The target is the chemotaxis protein CheW from Legionella.

Target sequence: MTEPSKLKILLCRLSHVDVCIELQYVIKAFLIPLFKIIPNSPPYLAGLINWGGHSIPLVDWAFCMGSTREEPYSPDTPVLLCTDGKQFAGVIVDKILGLIEVEKTQLQLNDAFREEKAPFAAAVTIDANISLLIDIHQLLKIQLTESKIPALNNR

Starting minibinder sequence: SNIYAFLQQLAQKIKEAIAKGKMSKESAEGYLKVFISQRDKYSDSFTEEQNKELDEQIEEIKKLIEEL

All structures and binding effects described here came from computation rather than measurement.

The first mutant, K13L/K22R, was a much poorer predicted binder than the starting design. The binder's K13, on helix 1, had rested against the target's A123, V124 and I130 and hydrogen-bonded to T125, while its loop residue K22 only grazed the target. Leucine cannot make that bond, which may have mattered, but the mutant could not be placed reliably, so its contacts offered no explanation.

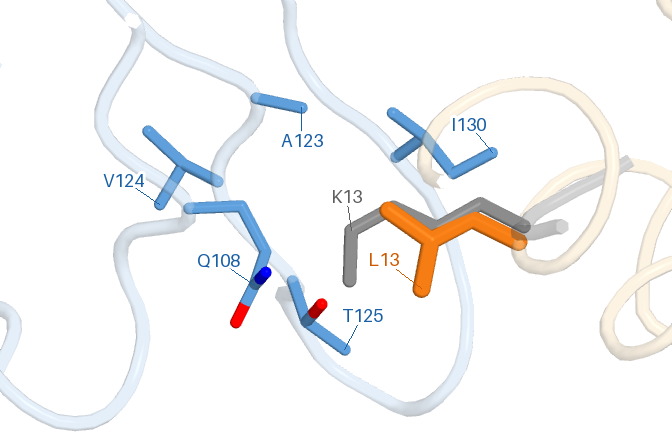
Close-up of K13L by the target's A123, V124, T125 and I130, with the old side chain gray, the new one orange and target residues blue. Each close-up shows one of several predicted models, with close polar atoms joined by dashes; only those that persist from model to model count as bonds in the text.

L10F/Y31F was predicted to weaken binding. On binder helix 1, F10 kept the leucine's contact with the target's A123 and also reached L132. On helix 2, F31 still lay against the target's V17, I130 and L132, but the tyrosine's hydrogen bonds to the backbone of D18 and I130 were gone. Losing the hydroxyl was a plausible cost, though the bulkier F10 could have contributed.

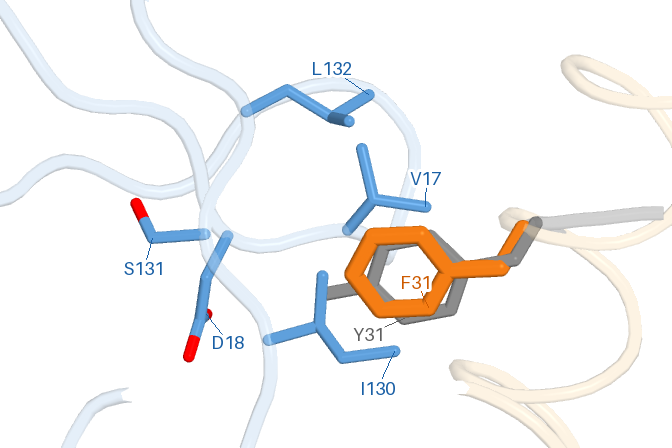
Y31F shown with the target's V17, D18, I130 and L132.

A5E/L10N was far inferior by the score, and no trustworthy binding mode emerged. Both positions lay on binder helix 1, where A5 had made no lasting contact and L10 had covered the target's A123. I suspect that a polar amide was a poor match for that nonpolar spot, although the glutamate was not tested separately.

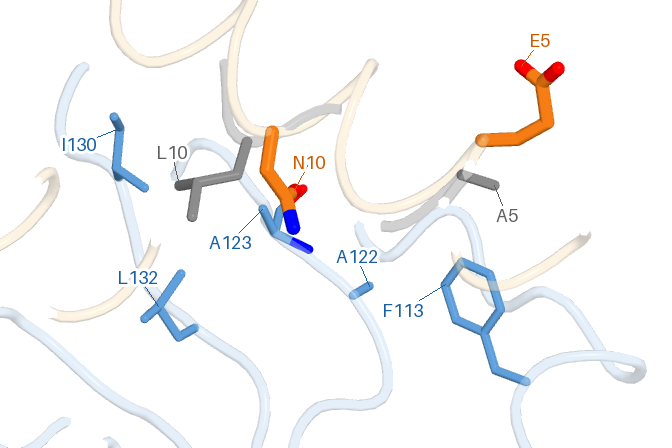
L10N and A5E near the target's F113, A122, A123 and L132, with the mutant laid onto the earlier design's pose.

With F6Y/Y42E, the design became a poorer predicted binder. The binder's F6, on helix 1, had nestled among the target's F120, A122, A123 and L132; tyrosine kept only A122 of these and met F113, perhaps because its hydroxyl was hard to bury there. On helix 2, Y42 had leaned on the target's K117 and hydrogen-bonded to its backbone, whereas glutamate made no persistent contact. Either loss could have accounted for the result.

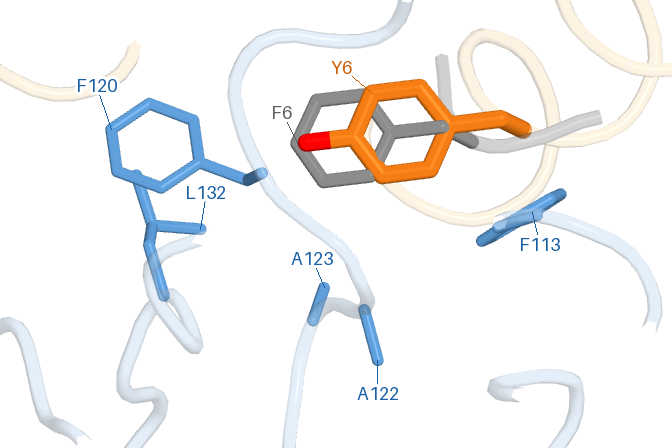
F6Y among the target's F113, F120, A122, A123 and L132.

K13F/I14N was predicted to weaken binding sharply. The binder settled into a different pose, with F13 against the target's A29, F30, L31 and P78, away from the lysine's site around T125. Its helix 1 neighbor I14 had only brushed the target's I130, and asparagine lost even that. The new aromatic contacts therefore belonged to another arrangement altogether and did not add to the original interface.

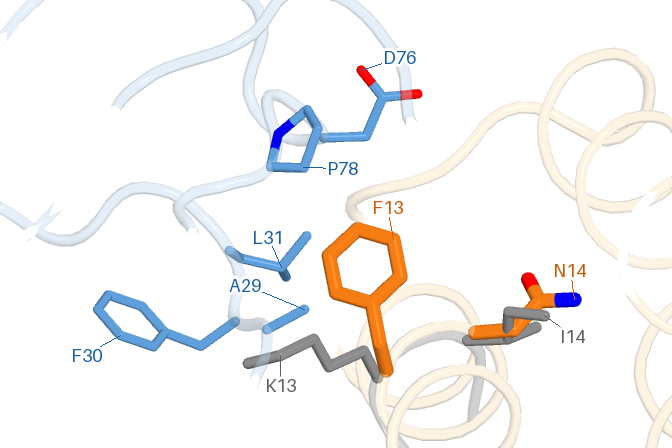
K13F and I14N with the target's A29, F30, L31 and P78, the old binder laid onto the new pose.

N2Y/S37T left predicted binding essentially unchanged. At the start of binder helix 1, Y2 kept the main-chain hydrogen bond to the target's E116, lay against F113, A118 and A121, and bonded to the backbone of F120 and A121. On helix 2, T37 sat more firmly against the target's M65 and G66 than serine had. These extra contacts brought no net gain, and the starting design remained the best so far.

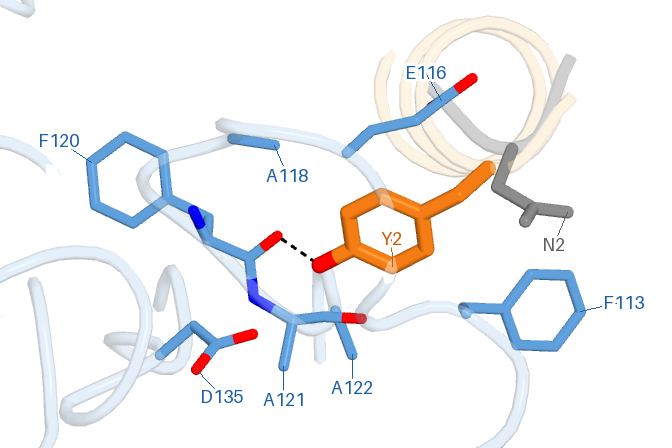
N2Y beside the target's F113, E116, A118, F120 and A121.

G30A/S45D gave a better predicted binder. Both positions were on binder helix 2. G30 had scarcely reached the target's V17, whereas the alanine methyl rested against H16; alanine also generally stabilizes a helix relative to glycine. Neither serine nor aspartate at 45 held a target contact, so A30 seemed the likelier contributor, though it was not isolated. Both substitutions were carried forward in the new best design so far.

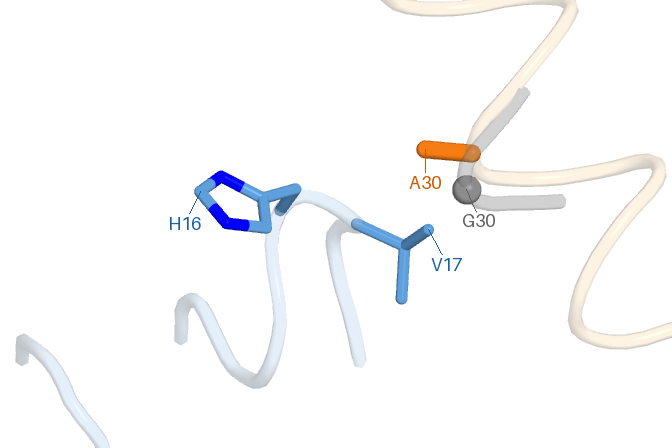
G30A next to the target's H16 and V17.

Against that design, N2M/K15I was inferior by the score. In this background the binder's N2 touched the target's F113 and hydrogen-bonded to its backbone. Methionine kept the touch and added A118 but lost the bond, a possible reason for the decline. Position 15, farther along helix 1, stayed clear of the target as either residue, so any effect there was presumably indirect.

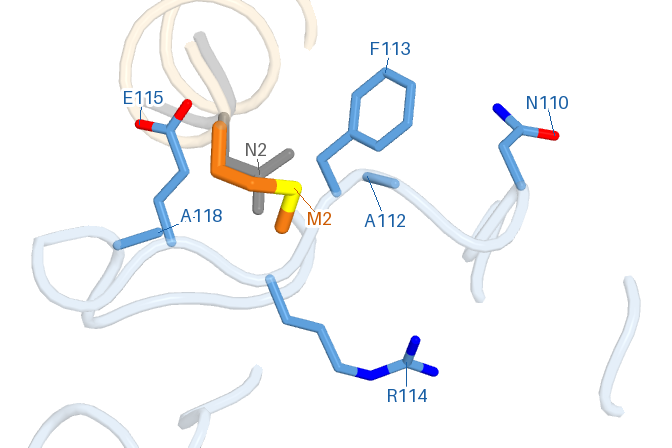
N2M near the target's A112, F113 and A118.

K13L/I14L was predicted to weaken binding. The binder's L13 preserved the lysine's nonpolar contacts with the target's A123, V124 and I130, but not the hydrogen bond to T125. L14 sat closer against I130 than isoleucine had, while the binder's L10 came away from A123. This suggested that hydrocarbon alone did not replace lysine, which offered both a long nonpolar stem and a polar tip.

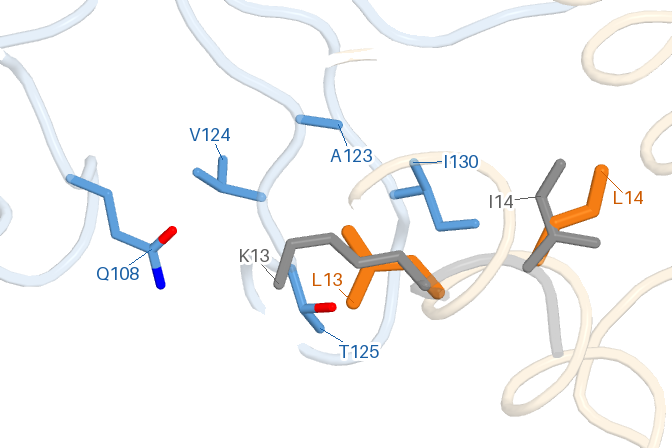
K13L and I14L with the target's A123, V124, T125 and I130.

A much poorer predicted binder came from K13S/K22G. The short serine retained only the target's I130, giving up A123, V124 and the bond to T125. In the binder's loop, K22 had by now been resting on the target's A128, and glycine merely skimmed N129. Both substitutions removed side-chain reach, and glycine may also have loosened the loop.

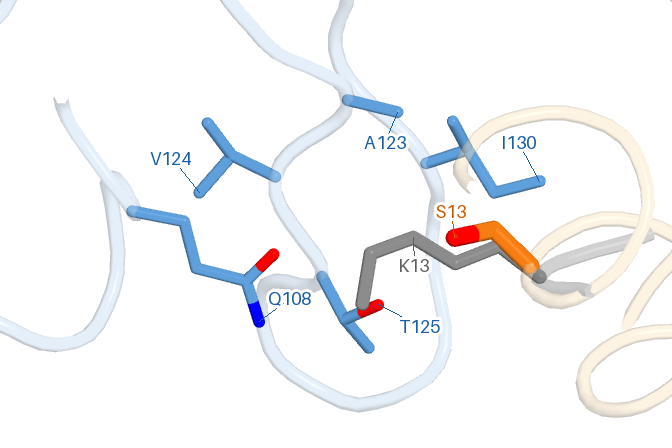
K13S by the target's A123, V124, T125 and I130.

S1Y/K33Q proved far inferior by the score. At the binder's N terminus, serine had made no consistent contact and tyrosine only grazed the target's K117. On helix 2, lysine and glutamine alike just skimmed the target's G66. Such marginal contacts did not explain so large a drop.

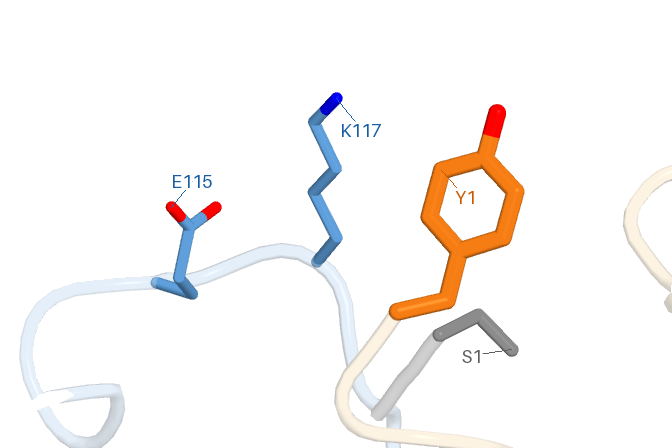
S1Y near the target's E115 and K117.

S37T/K41A was predicted to strengthen binding greatly. On binder helix 2, T37 exchanged the serine's hydrogen bond to the backbone of the target's M65 for close contact with M65 and G66. K41 had hardly reached the target's C64, whereas alanine fitted against P150 and A151. The binder's K33, V34 and Q38 also gained contacts with the target's G66, L132 and P119, respectively, as though removing the long lysine let the helix seat more closely. S37T had brought no net gain alongside N2Y, which hinted at K41A or the combination without proving either. Both were kept, making this the best design so far.

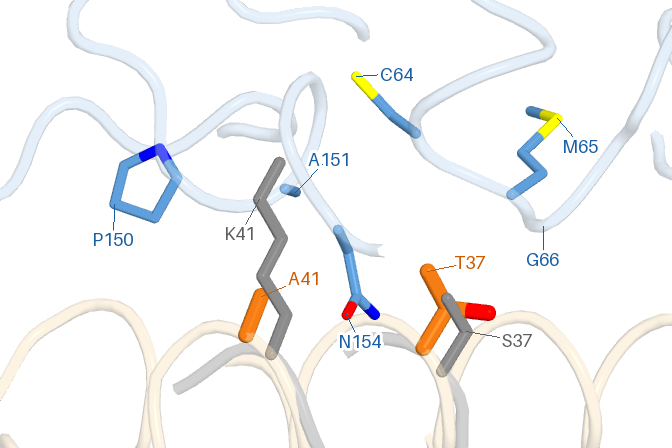
S37T and K41A with the target's C64, M65, G66, P150 and A151.

M23R/A30L was a far poorer predicted binder than that design and yielded no dependable pose. The binder's loop residue M23 had lain against the target's I130, and A30 against H16. Arginine would have brought charge to a nonpolar contact, and leucine may have overfilled a space suited to a methyl group, but both ideas remained conjecture.

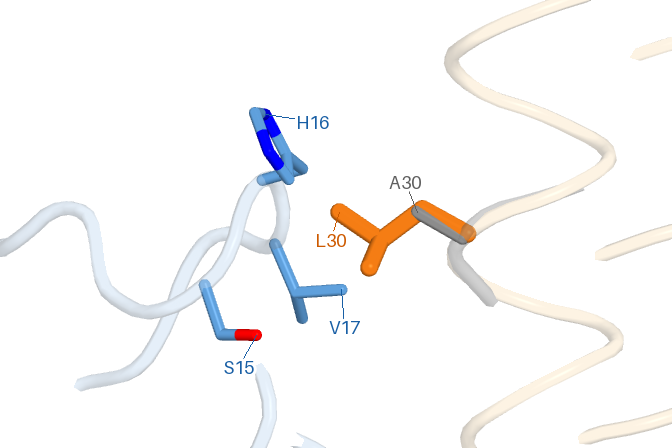
A30L beside the target's S15, H16 and V17, with the mutant laid onto the earlier design's pose.

For K33V/Q38H, the prediction was much weaker binding. On binder helix 2, Q38 had hydrogen-bonded to the backbone of the target's C64 while lying against P119 and F120. Histidine kept F120 and reached I149 but lost the bond and P119, and valine at 33 largely withdrew from the target's G66. The binder's T37 and A41 also lost the target's M65 and A151, respectively, suggesting that this stretch of helix sat less well despite new contacts nearby.

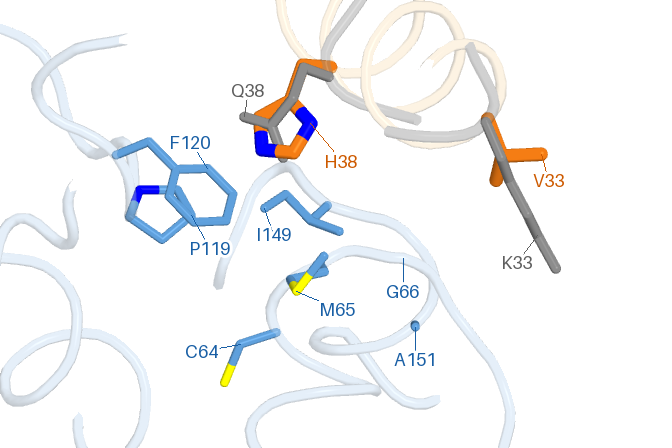
Q38H and K33V with the target's C64, G66, P119, F120 and I149.

N2L/K33I also came out far inferior by the score. The binder's L2 kept the main-chain bond to the target's E116 but traded side-chain contacts with F113 and E116 for A118. I33 still met the target's G66, while the binder's A41 and Y42 lost A151 and P150. These modest changes did not readily explain the size of the loss. Glutamine, valine and isoleucine at 33 had each accompanied a large drop, though always with a second substitution.

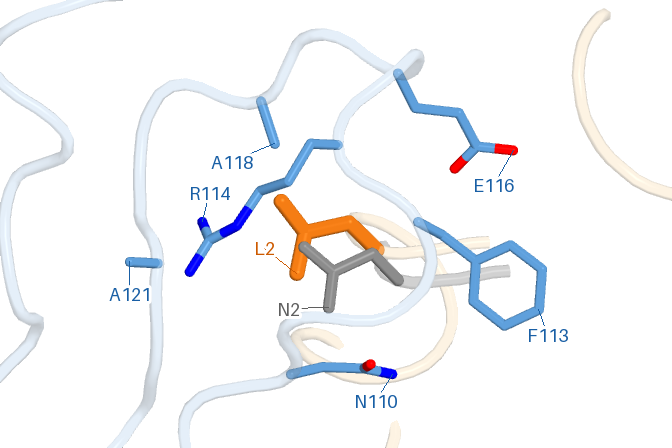
N2L near the target's F113, E116 and A118.

Y31N/Q38H made for a poorer predicted binder. The binder's N31 reached only the target's V17, losing the ring's contacts with I130 and L132 and the backbone bonds to D18 and I130. H38 touched the target's P119, F120 and I149 but again lacked the bond to C64. Together with Y31F, this was consistent with position 31 needing both ring and hydroxyl, although H38 may have shared the cost.

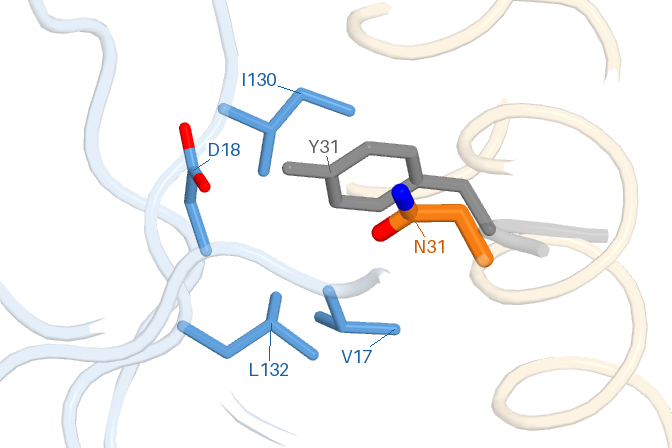
Y31N by the target's V17, D18, I130 and L132.

L10I/K13M was predicted to weaken binding substantially. The binder's I10 touched the target's A123 and I130, and M13 spread over Q108, A123, V124, T125 and I130 without hydrogen-bonding to T125. The pose shifted: the binder's F6 left the target's A123 for Q108, L109 and N110, and its N2 lost F113 and the bond to E116. Broader local contact apparently did not compensate for displacing helix 1.

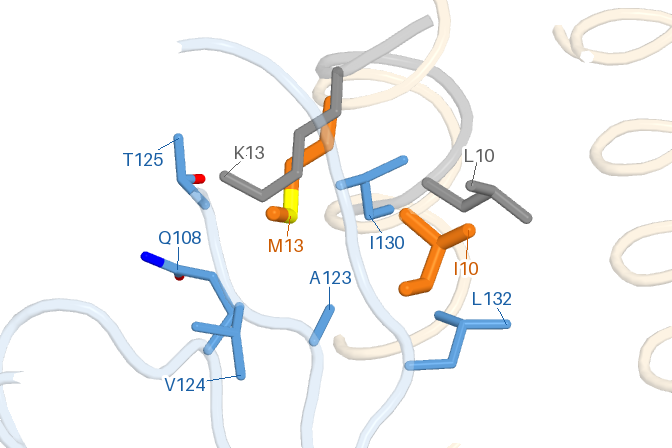
K13M and L10I with the target's Q108, A123, V124, T125 and I130.

The best design overall carried G30A/S37T/K41A/S45D, all on helix 2. It was a far better predicted binder than the starting design, with a confidently modelled interface.

Final sequence: SNIYAFLQQLAQKIKEAIAKGKMSKESAEAYLKVFITQRDAYSDDFTEEQNKELDEQIEEIKKLIEEL

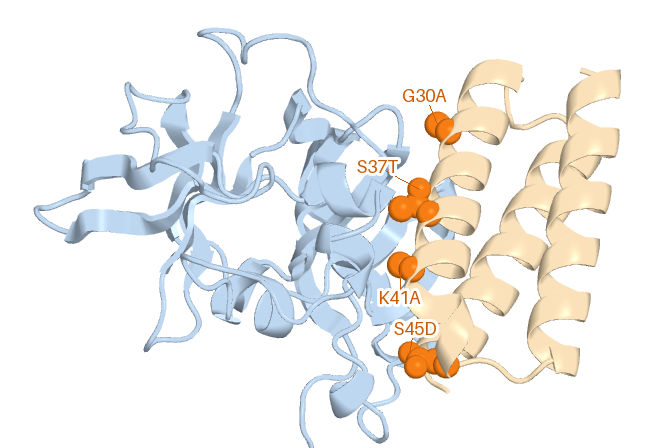
The whole final complex, with the target pale blue, the binder pale orange and the side chains that differ from the start as orange spheres.

Because substitutions came in pairs, the preferences at individual positions remained inferences. On binder helix 1, the predictions favored nonpolar F6 and L10 over the target patch formed by F120, A122, A123 and L132, and K13 lying across A123, V124 and I130 with its tip bonded to T125. Every mutant that replaced K13 fared worse. Near the N terminus, the binder's main chain bonded to the target's E116, and position 2 seemed to accept asparagine or tyrosine more readily than methionine or leucine. In the loop, the binder's K22 and M23 covered the target's A128 and I130.

On helix 2, the predictions favored side chains combining surface contact with hydrogen bonds to the target's backbone: Y31 to D18 and I130, Q38 to C64, and Y42 to K117. Around them, they favored compact residues, with A30 against the target's H16, V34 against M65 and L132, T37 against M65 and G66, and A41 against P150 and A151, while lysine was best left at 33. They argued against removing those hydrogen bonds for extra nonpolar contact, adding polar groups at binder positions 6, 10 or 23, and placing long side chains at 30 or 41.